The surface covered by this nanobody lay across two helical stretches and the neighbouring loops of a bacterial polymerase nucleotidyl transferase domain-containing protein. It combined a nonpolar patch of alanines and leucines with acidic and basic side chains. All structures and outcomes here were computer predictions, with binding judged by a model's scoring of the interface and never measured.

Target sequence: MATSSTLDTVQIELPLAAIAALCRKYGVEELAIFGSALRDDFRPSSDVDFLVVFTNDDYGPWMSKLIDLEAELSDLLQRKVDLISKRGVEQSRNWIKRKNILQAAKVIYES

Starting nanobody: EVQLVESGGGLVQAGGSLRLSCAASGFTVSKYAMTWYRQAPGKEREWVAAIFRSGSTLYADSVKGRFTISRDNSKNTVYLQMNSLKPEDTAVYYCNVYLRYSGDPYERYWGQGTQVTVSS

Predicted complex (target, then binder):
């Protein structure tokens, strides 16, 4: 379970135990929150953005782990969730995007 | 108005079974993830189980294999079947939904809870 001190800037209440169980279900190595959920401009209608690392980079057939985990996180949080590959961001040629996302993200689950 | 009413708790011997019910009104249970939590005296509220819109289920490690969450959409009711009960399962059990009320931010809604007491 992620420590509560790393989440004091998160603008949405997170059901961390349920999120951890979802991460174990899908073989997640790391899940981090980023974007507007960490800022004062977060709104009730705002999406919630996560970076994900799957164990052994295993996304399942046809990206099924990414798709299914995103849907269940959206159900759990009752809002649109954008679940994005951390490895994909790390490999982006856009160094400004890479820097901004990776530096701001806060880890909420590690296997 | 959103309301959740838990029932089915009671006193049971270790190894026994109980089925809890969560009757919902003001929303349709099949359109939201529904969850069970529990709280033992002097402890923090602990997540137990979830059922998603798809019907997929999820369980805390401490209850996996012993508890089953389900729903009956015709009765707008969620259930928690608890088997092989242990004294450690003694708690007040709450159902919960996270949904939007009247255009406000999404909020968690709780029932009043039902007491489960497991004696050795």

Numbering ran sequentially along each chain, without an antibody scheme. Each mutant was made from the template, meaning the best design so far, and compared with it. Changes were always in the binder.

The first mutant was L58→Q, at a CDR2 leucine that lay against the target's A21, L22 and K25. It was predicted to destabilize the complex severely, and no reliable binding mode emerged. Glutamine is similar in size but polar, so the patch probably needed a hydrophobic partner.

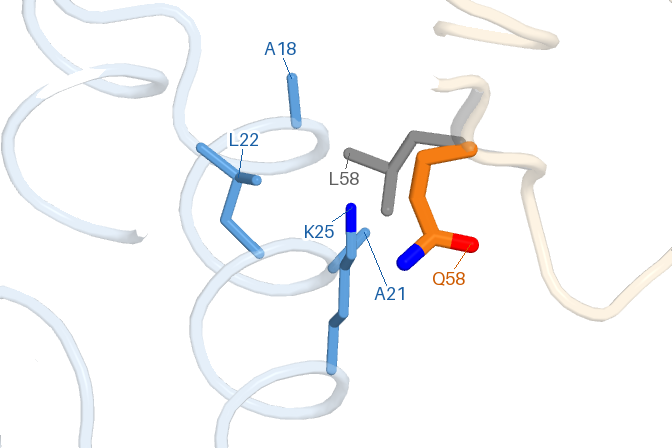
L58→Q overlaid on the template's pose near target A18, A21, L22 and K25, with the old side chain gray, the new one orange and target residues blue. Throughout, dashed lines are the polar contacts of just the one model drawn; the text follows the consensus of the predictions, so the two can differ.

Y32→F/Y98→K changed a CDR1 tyrosine resting on target Q78 and a CDR3 tyrosine touching L77 and Q78. The calculation favored the pair, which became the template. F32 only grazed Q78, while K98 still leaned on it. Added positive charge may have suited a target with many acidic residues, but neither change was tested alone.

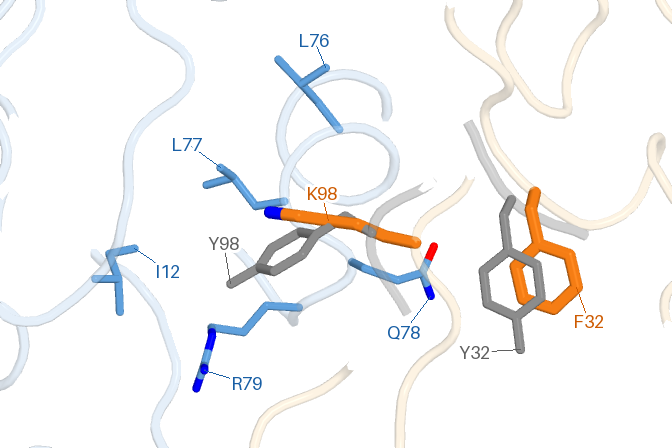
Y32→F/Y98→K beside target I12, L76, L77, Q78 and R79.

S56→G removed a CDR2 side chain at a position hydrogen-bonded to target K25 and E72. The score was essentially unchanged, and the template kept its serine. Glycine hardly reached either residue, suggesting that these bonds contributed little net stability.

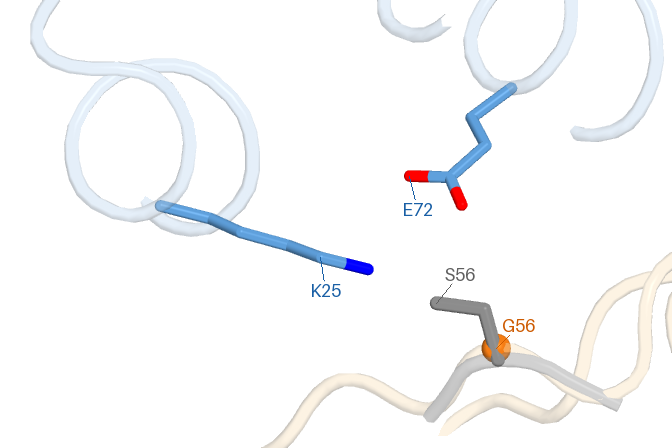
S56→G beside target K25 and E72.

R100→Y replaced a CDR3 arginine that rested against target Q78. This mutant was inferior by the score and was dropped. The tyrosine touched both Q78 and R79, so lost contact did not explain the result; arginine's charge or flexible reach may have mattered.

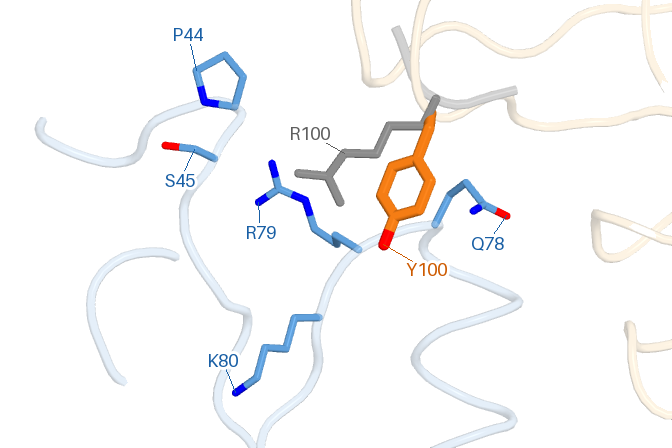
R100→Y near target P44, S45, Q78, R79 and K80.

G103→Y/D104→R altered two CDR3 residues with no consistent contact to the target. It was predicted to stabilize the complex and was carried forward in the template. Neither new residue made steady contact either, leaving the gain unexplained, though loop shape or a more positive net charge could have contributed.

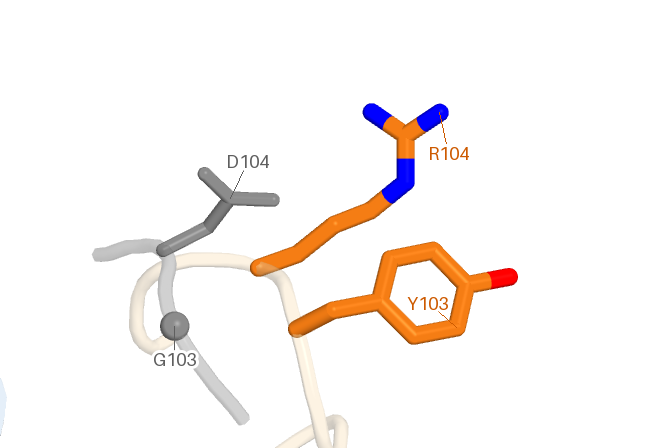
G103→Y/D104→R, with no target residue near enough to be drawn.

F52→D/S56→N changed the CDR2 phenylalanine seated on target L22, E72 and D75, along with the serine bonded to K25 and E72. The calculation strongly disfavored it, and the model could not place the binder with confidence. Aspartate would have removed the ring's packing and put negative charge beside two acids, a plausible cause, although the asparagine may have shared the blame.

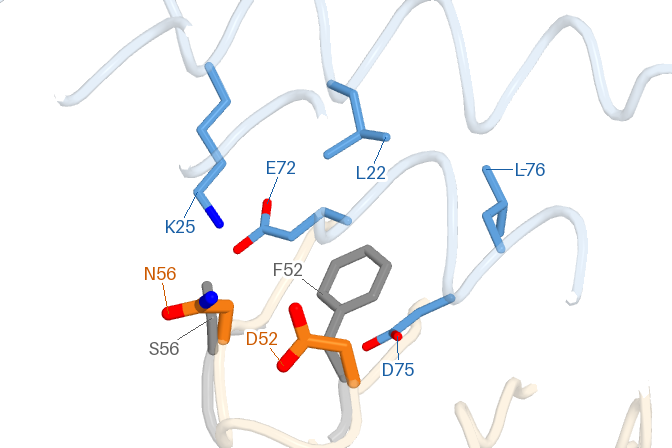
F52→D/S56→N overlaid on the template's pose near target L22, K25, E72, D75 and L76.

L58→P/Y106→N paired the leucine on target A21, L22 and K25 with a CDR3 tyrosine that had touched Q78 at the start but had no steady contact in this template. By the score it was far inferior, and its docking was uncertain. Proline could have both shortened the hydrophobic reach and distorted the backbone; the asparagine's part was unknown.

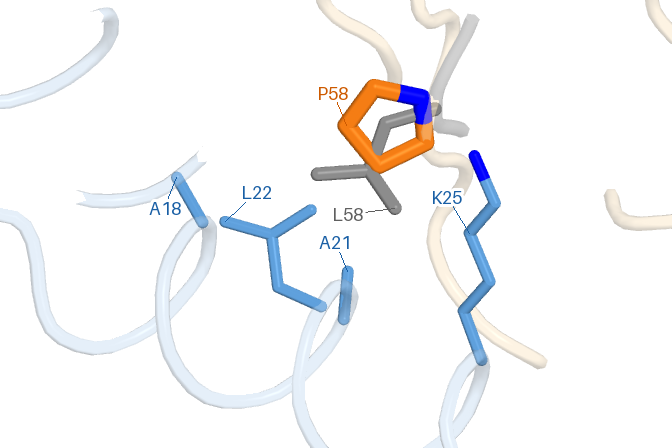
L58→P beside target A18, A21, L22 and K25.

F52→Y/L58→Y put tyrosines at two positions that met on target L22, with F52 also touching E72 and D75, and L58 touching A21 and K25. A large destabilization was predicted, with no trustworthy pose. The added hydroxyls and bulk may have crowded a closely fitted nonpolar contact.

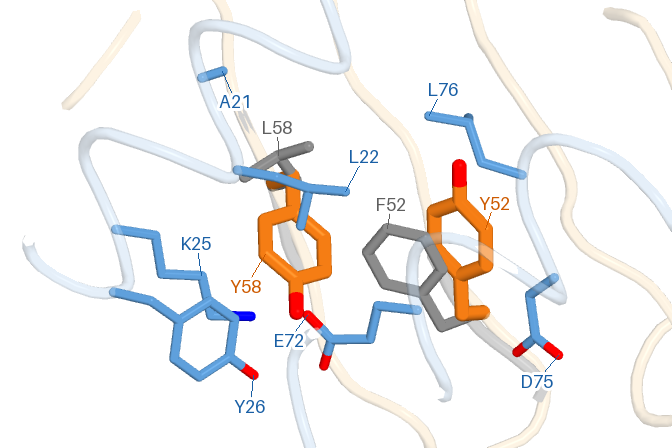
F52→Y/L58→Y overlaid on the template's pose near target A21, L22, K25, Y26, E72, D75 and L76.

S56→Y/Y106→D changed the serine bonded to target K25 and E72 and the tyrosine that lacked a steady partner. It was heavily disfavored by the calculation, which settled on no clear arrangement. Since glycine had been tolerated at 56, crowding by the ring seemed likelier than lost hydrogen bonds, though the new negative charge at 106 could also have hurt.

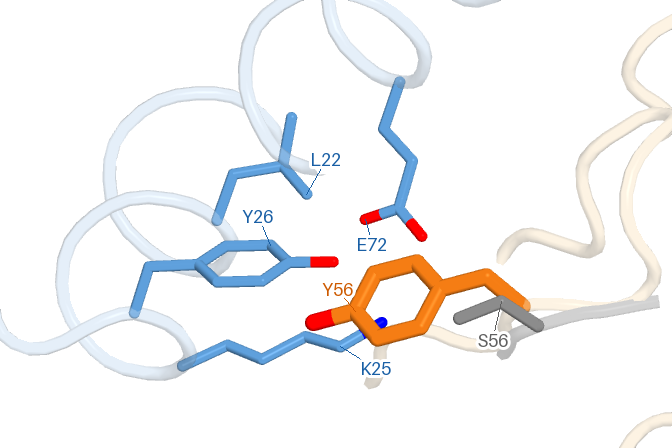
S56→Y overlaid on the template's pose near target L22, K25, Y26 and E72.

In F52→T/T57→M, the phenylalanine on target L22, E72 and D75 was changed together with a CDR2 threonine whose backbone hydrogen-bonded to K25. The mutant scored far below the template and had no dependable pose. Methionine could in principle keep a backbone bond, so threonine's inability to fill the ring's space was the more obvious suspect.

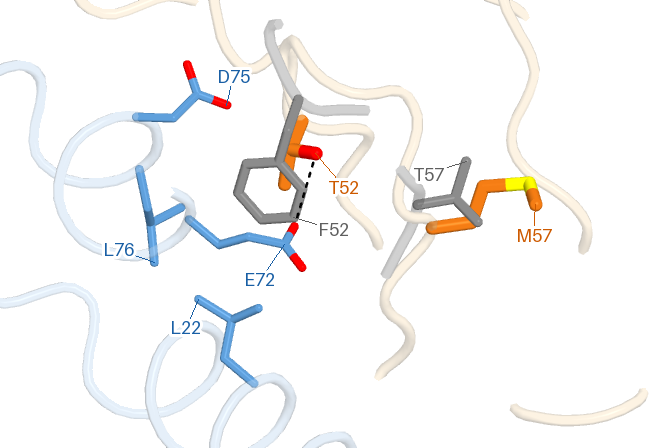
F52→T/T57→M near target L22, E72, D75 and L76.

F52→H/T57→F revisited the same ring on target L22, E72 and D75 and the same backbone link to K25. The complex was predicted to be much less stable, and the binder's placement became unreliable. Histidine may have been too small and polar to replace phenylalanine, or the bulk at 57 may have disturbed CDR2.

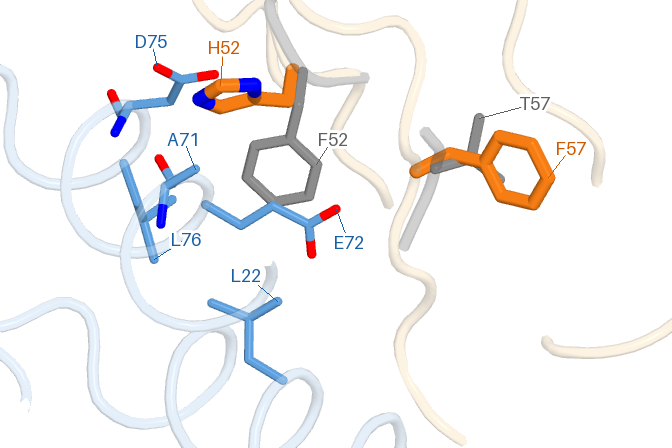
F52→H/T57→F overlaid on the template's pose near target L22, A71, E72, D75 and L76.

R53→T/L58→N changed a CDR2 arginine that held target D75 through packing, a salt bridge and a backbone hydrogen bond, plus the leucine on A21, L22 and K25. The calculation disfavored it by a wide margin and gave no convincing complex. A polar amide at 58 had already sufficed for such a result, so little could be inferred about R53.

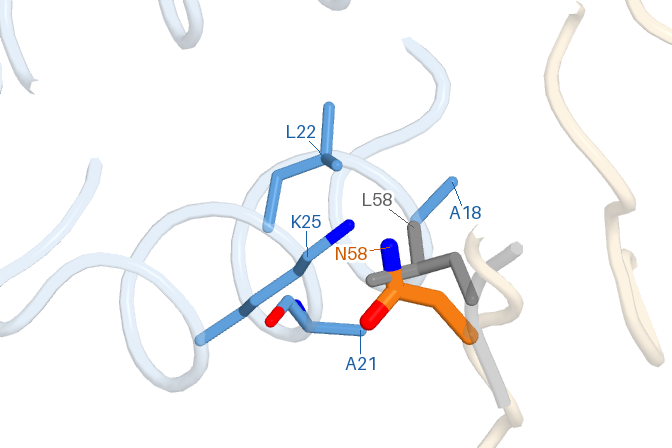
L58→N beside target A18, A21, L22 and K25.

F52→H/L58→F exchanged the ring touching target L22, E72 and D75 and the leucine touching A21, L22 and K25. It was markedly inferior by the score, again without a secure pose. Keeping 58 hydrophobic was not enough in this pairing, perhaps because its shape mattered, perhaps because of the histidine.

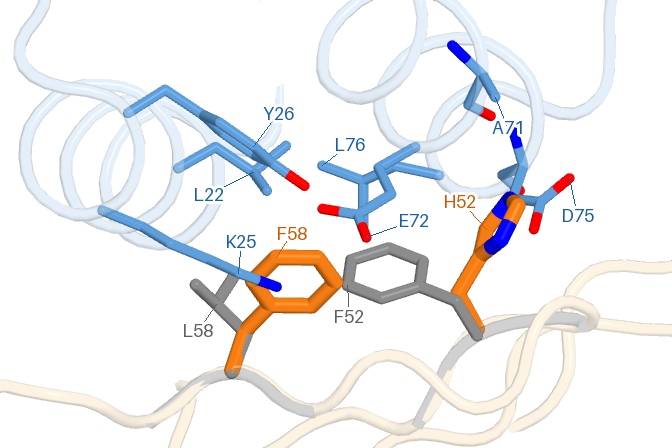
F52→H/L58→F overlaid on the template's pose near target L22, K25, Y26, A71, E72, D75 and L76.

S56→T/R100→K made conservative changes to the serine bonded to target K25 and E72 and to the arginine, which in this template hydrogen-bonded to the backbone of Q78. The pair was predicted to destabilize the complex greatly. T56 kept only the E72 bond, and K100 lay against Q78 without the backbone bond. Since glycine had shed the bonds at 56 harmlessly, threonine's branching or the loss of arginine's guanidinium group was the likelier cause.

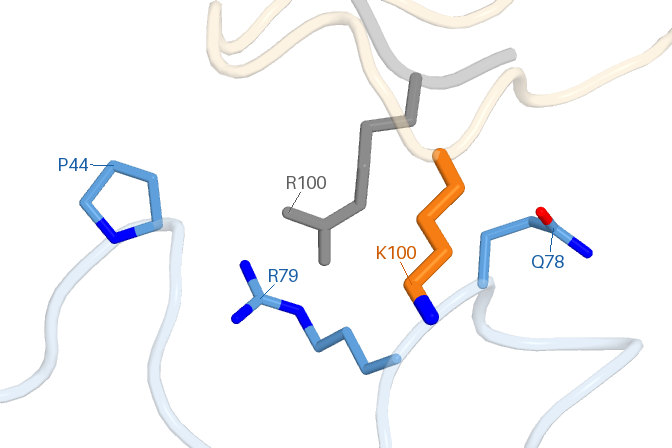
R100→K near target P44, Q78 and R79.

Y106→P replaced the CDR3 tyrosine that had no lasting hold on the target. It was superior by the score and became the template. P106 nestled against target Q78 and R79, while binder A33 gained a backbone hydrogen bond to D75 and binder K98 a salt bridge to E13. Following P105, a second proline may have stiffened CDR3 in a shape that seated the whole binder better.

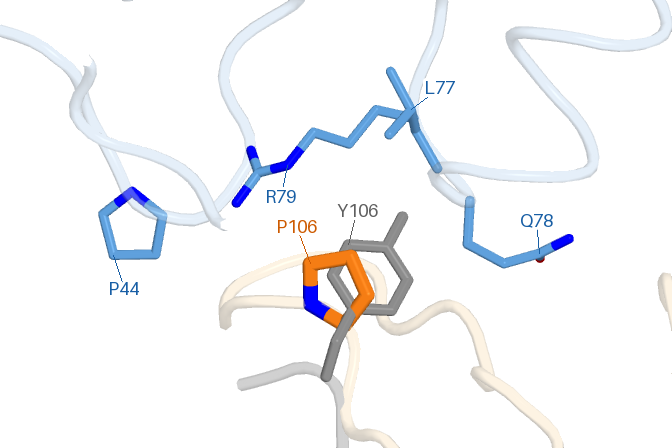
Y106→P beside target P44, L77, Q78 and R79.

L58→N/P105→T changed the leucine on target A21, L22 and K25 and a CDR3 proline resting on P44. Strongly disfavored by the calculation, it yielded no well-defined complex. The result fitted a need for nonpolar packing at 58, which obscured any effect at 105.

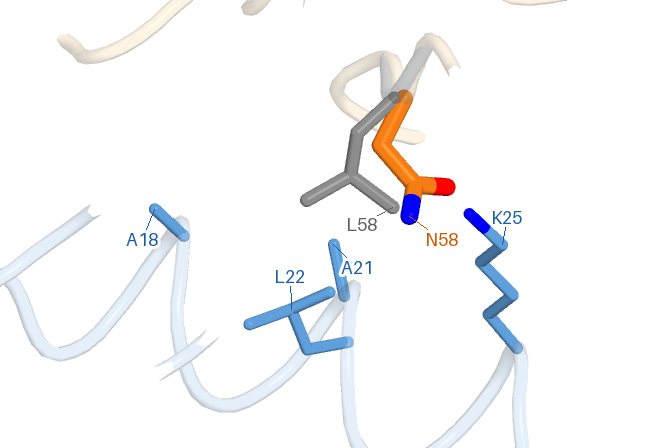
L58→N overlaid on the template's pose near target A18, A21, L22 and K25.

R53→E/R100→L replaced two arginines, one packed and backbone-bonded to target D75, the other lying along Q78 and R79. Predicted stability fell sharply. E53 kept the backbone bond but brought like charge close to D75, L100 scarcely reached Q78, and binder F52 lost its contact with target L76. Repulsion and reduced packing probably both contributed.

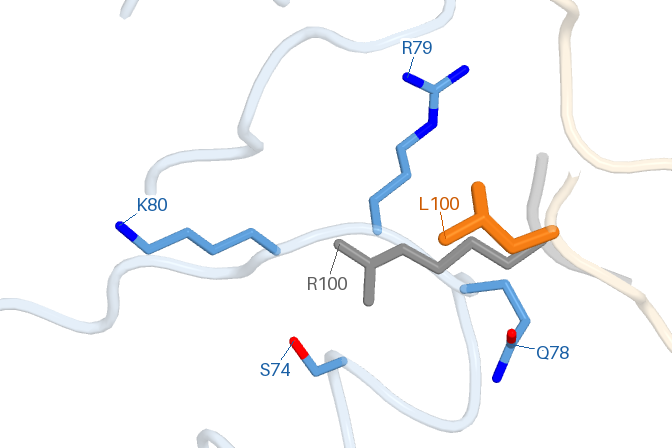
R100→L near target S74, Q78, R79 and K80.

L58→P/K98→N changed the leucine on target A21, L22 and K25 and the lysine that paired with E13 while touching L77 and Q78. This mutant was far inferior by the score, and its position on the target was unresolved. Asparagine could not preserve the salt bridge, but losing L58 might have been enough by itself.

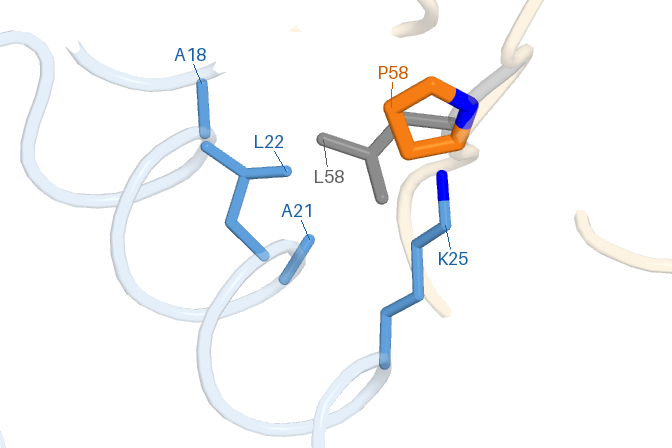
L58→P overlaid on the template's pose near target A18, A21, L22 and K25.

S54→N/S56→V altered two CDR2 serines, the first just brushing target E72 and the second bonded to K25 and E72. The calculation disfavored it heavily and found no credible pose. Valine, branched like threonine, may have been too bulky at 56, although N54 could not be ruled out.

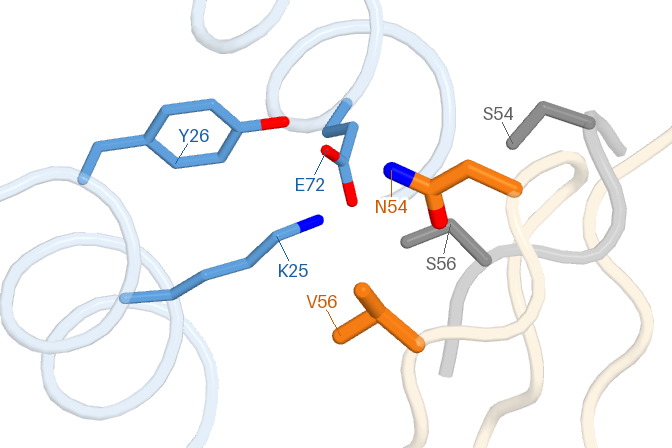
S54→N/S56→V near target K25, Y26 and E72.

The best design overall was the Y106→P mutant, carrying Y32→F/Y98→K/G103→Y/D104→R/Y106→P relative to the start. It was far superior to the starting nanobody by the score, and its interface was predicted with confidence.

Final nanobody: EVQLVESGGGLVQAGGSLRLSCAASGFTVSKFAMTWYRQAPGKEREWVAAIFRSGSTLYADSVKGRFTISRDNSKNTVYLQMNSLKPEDTAVYYCNVKLRYSYRPPERYWGQGTQVTVSS

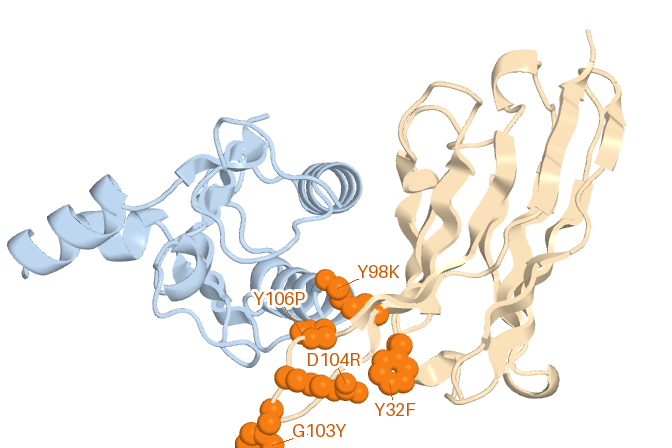
The whole final complex, with the target pale blue, the binder pale orange and side chains that differ from the start as orange spheres.

Against this target, the predictions favored a close hydrophobic fit on the helices. Binder L58 covered target A21, L22 and K25, F52 covered L22, E72, D75 and L76, and the never-varied framework W47 covered A17, A18 and A21. Every mutant altering 52 or 58 was strongly disfavored, though only L58→Q isolated a single position. Position 56 appeared to need a small residue, serine or glycine, and binder R53 and A33 held target D75 through packing and backbone hydrogen bonds.

Around that core, the predictions favored complementary charges: binder K98 and R108 paired with target E13, and binder D61 with target R24, although 108 and 61 were never varied. The target's Q78 and R79 were best met by arginine at 100 and proline at 106, with binder F32 also on Q78 and P105 on target P44. All the predicted gains came from mutants changing CDR3, once together with CDR1. The calculation argued against polar residues, prolines or rings in place of L58, any tested replacement for F52 or R100, bulky or branched side chains at 56, and acids facing the target's E72 and D75, with most of that evidence coming from paired changes.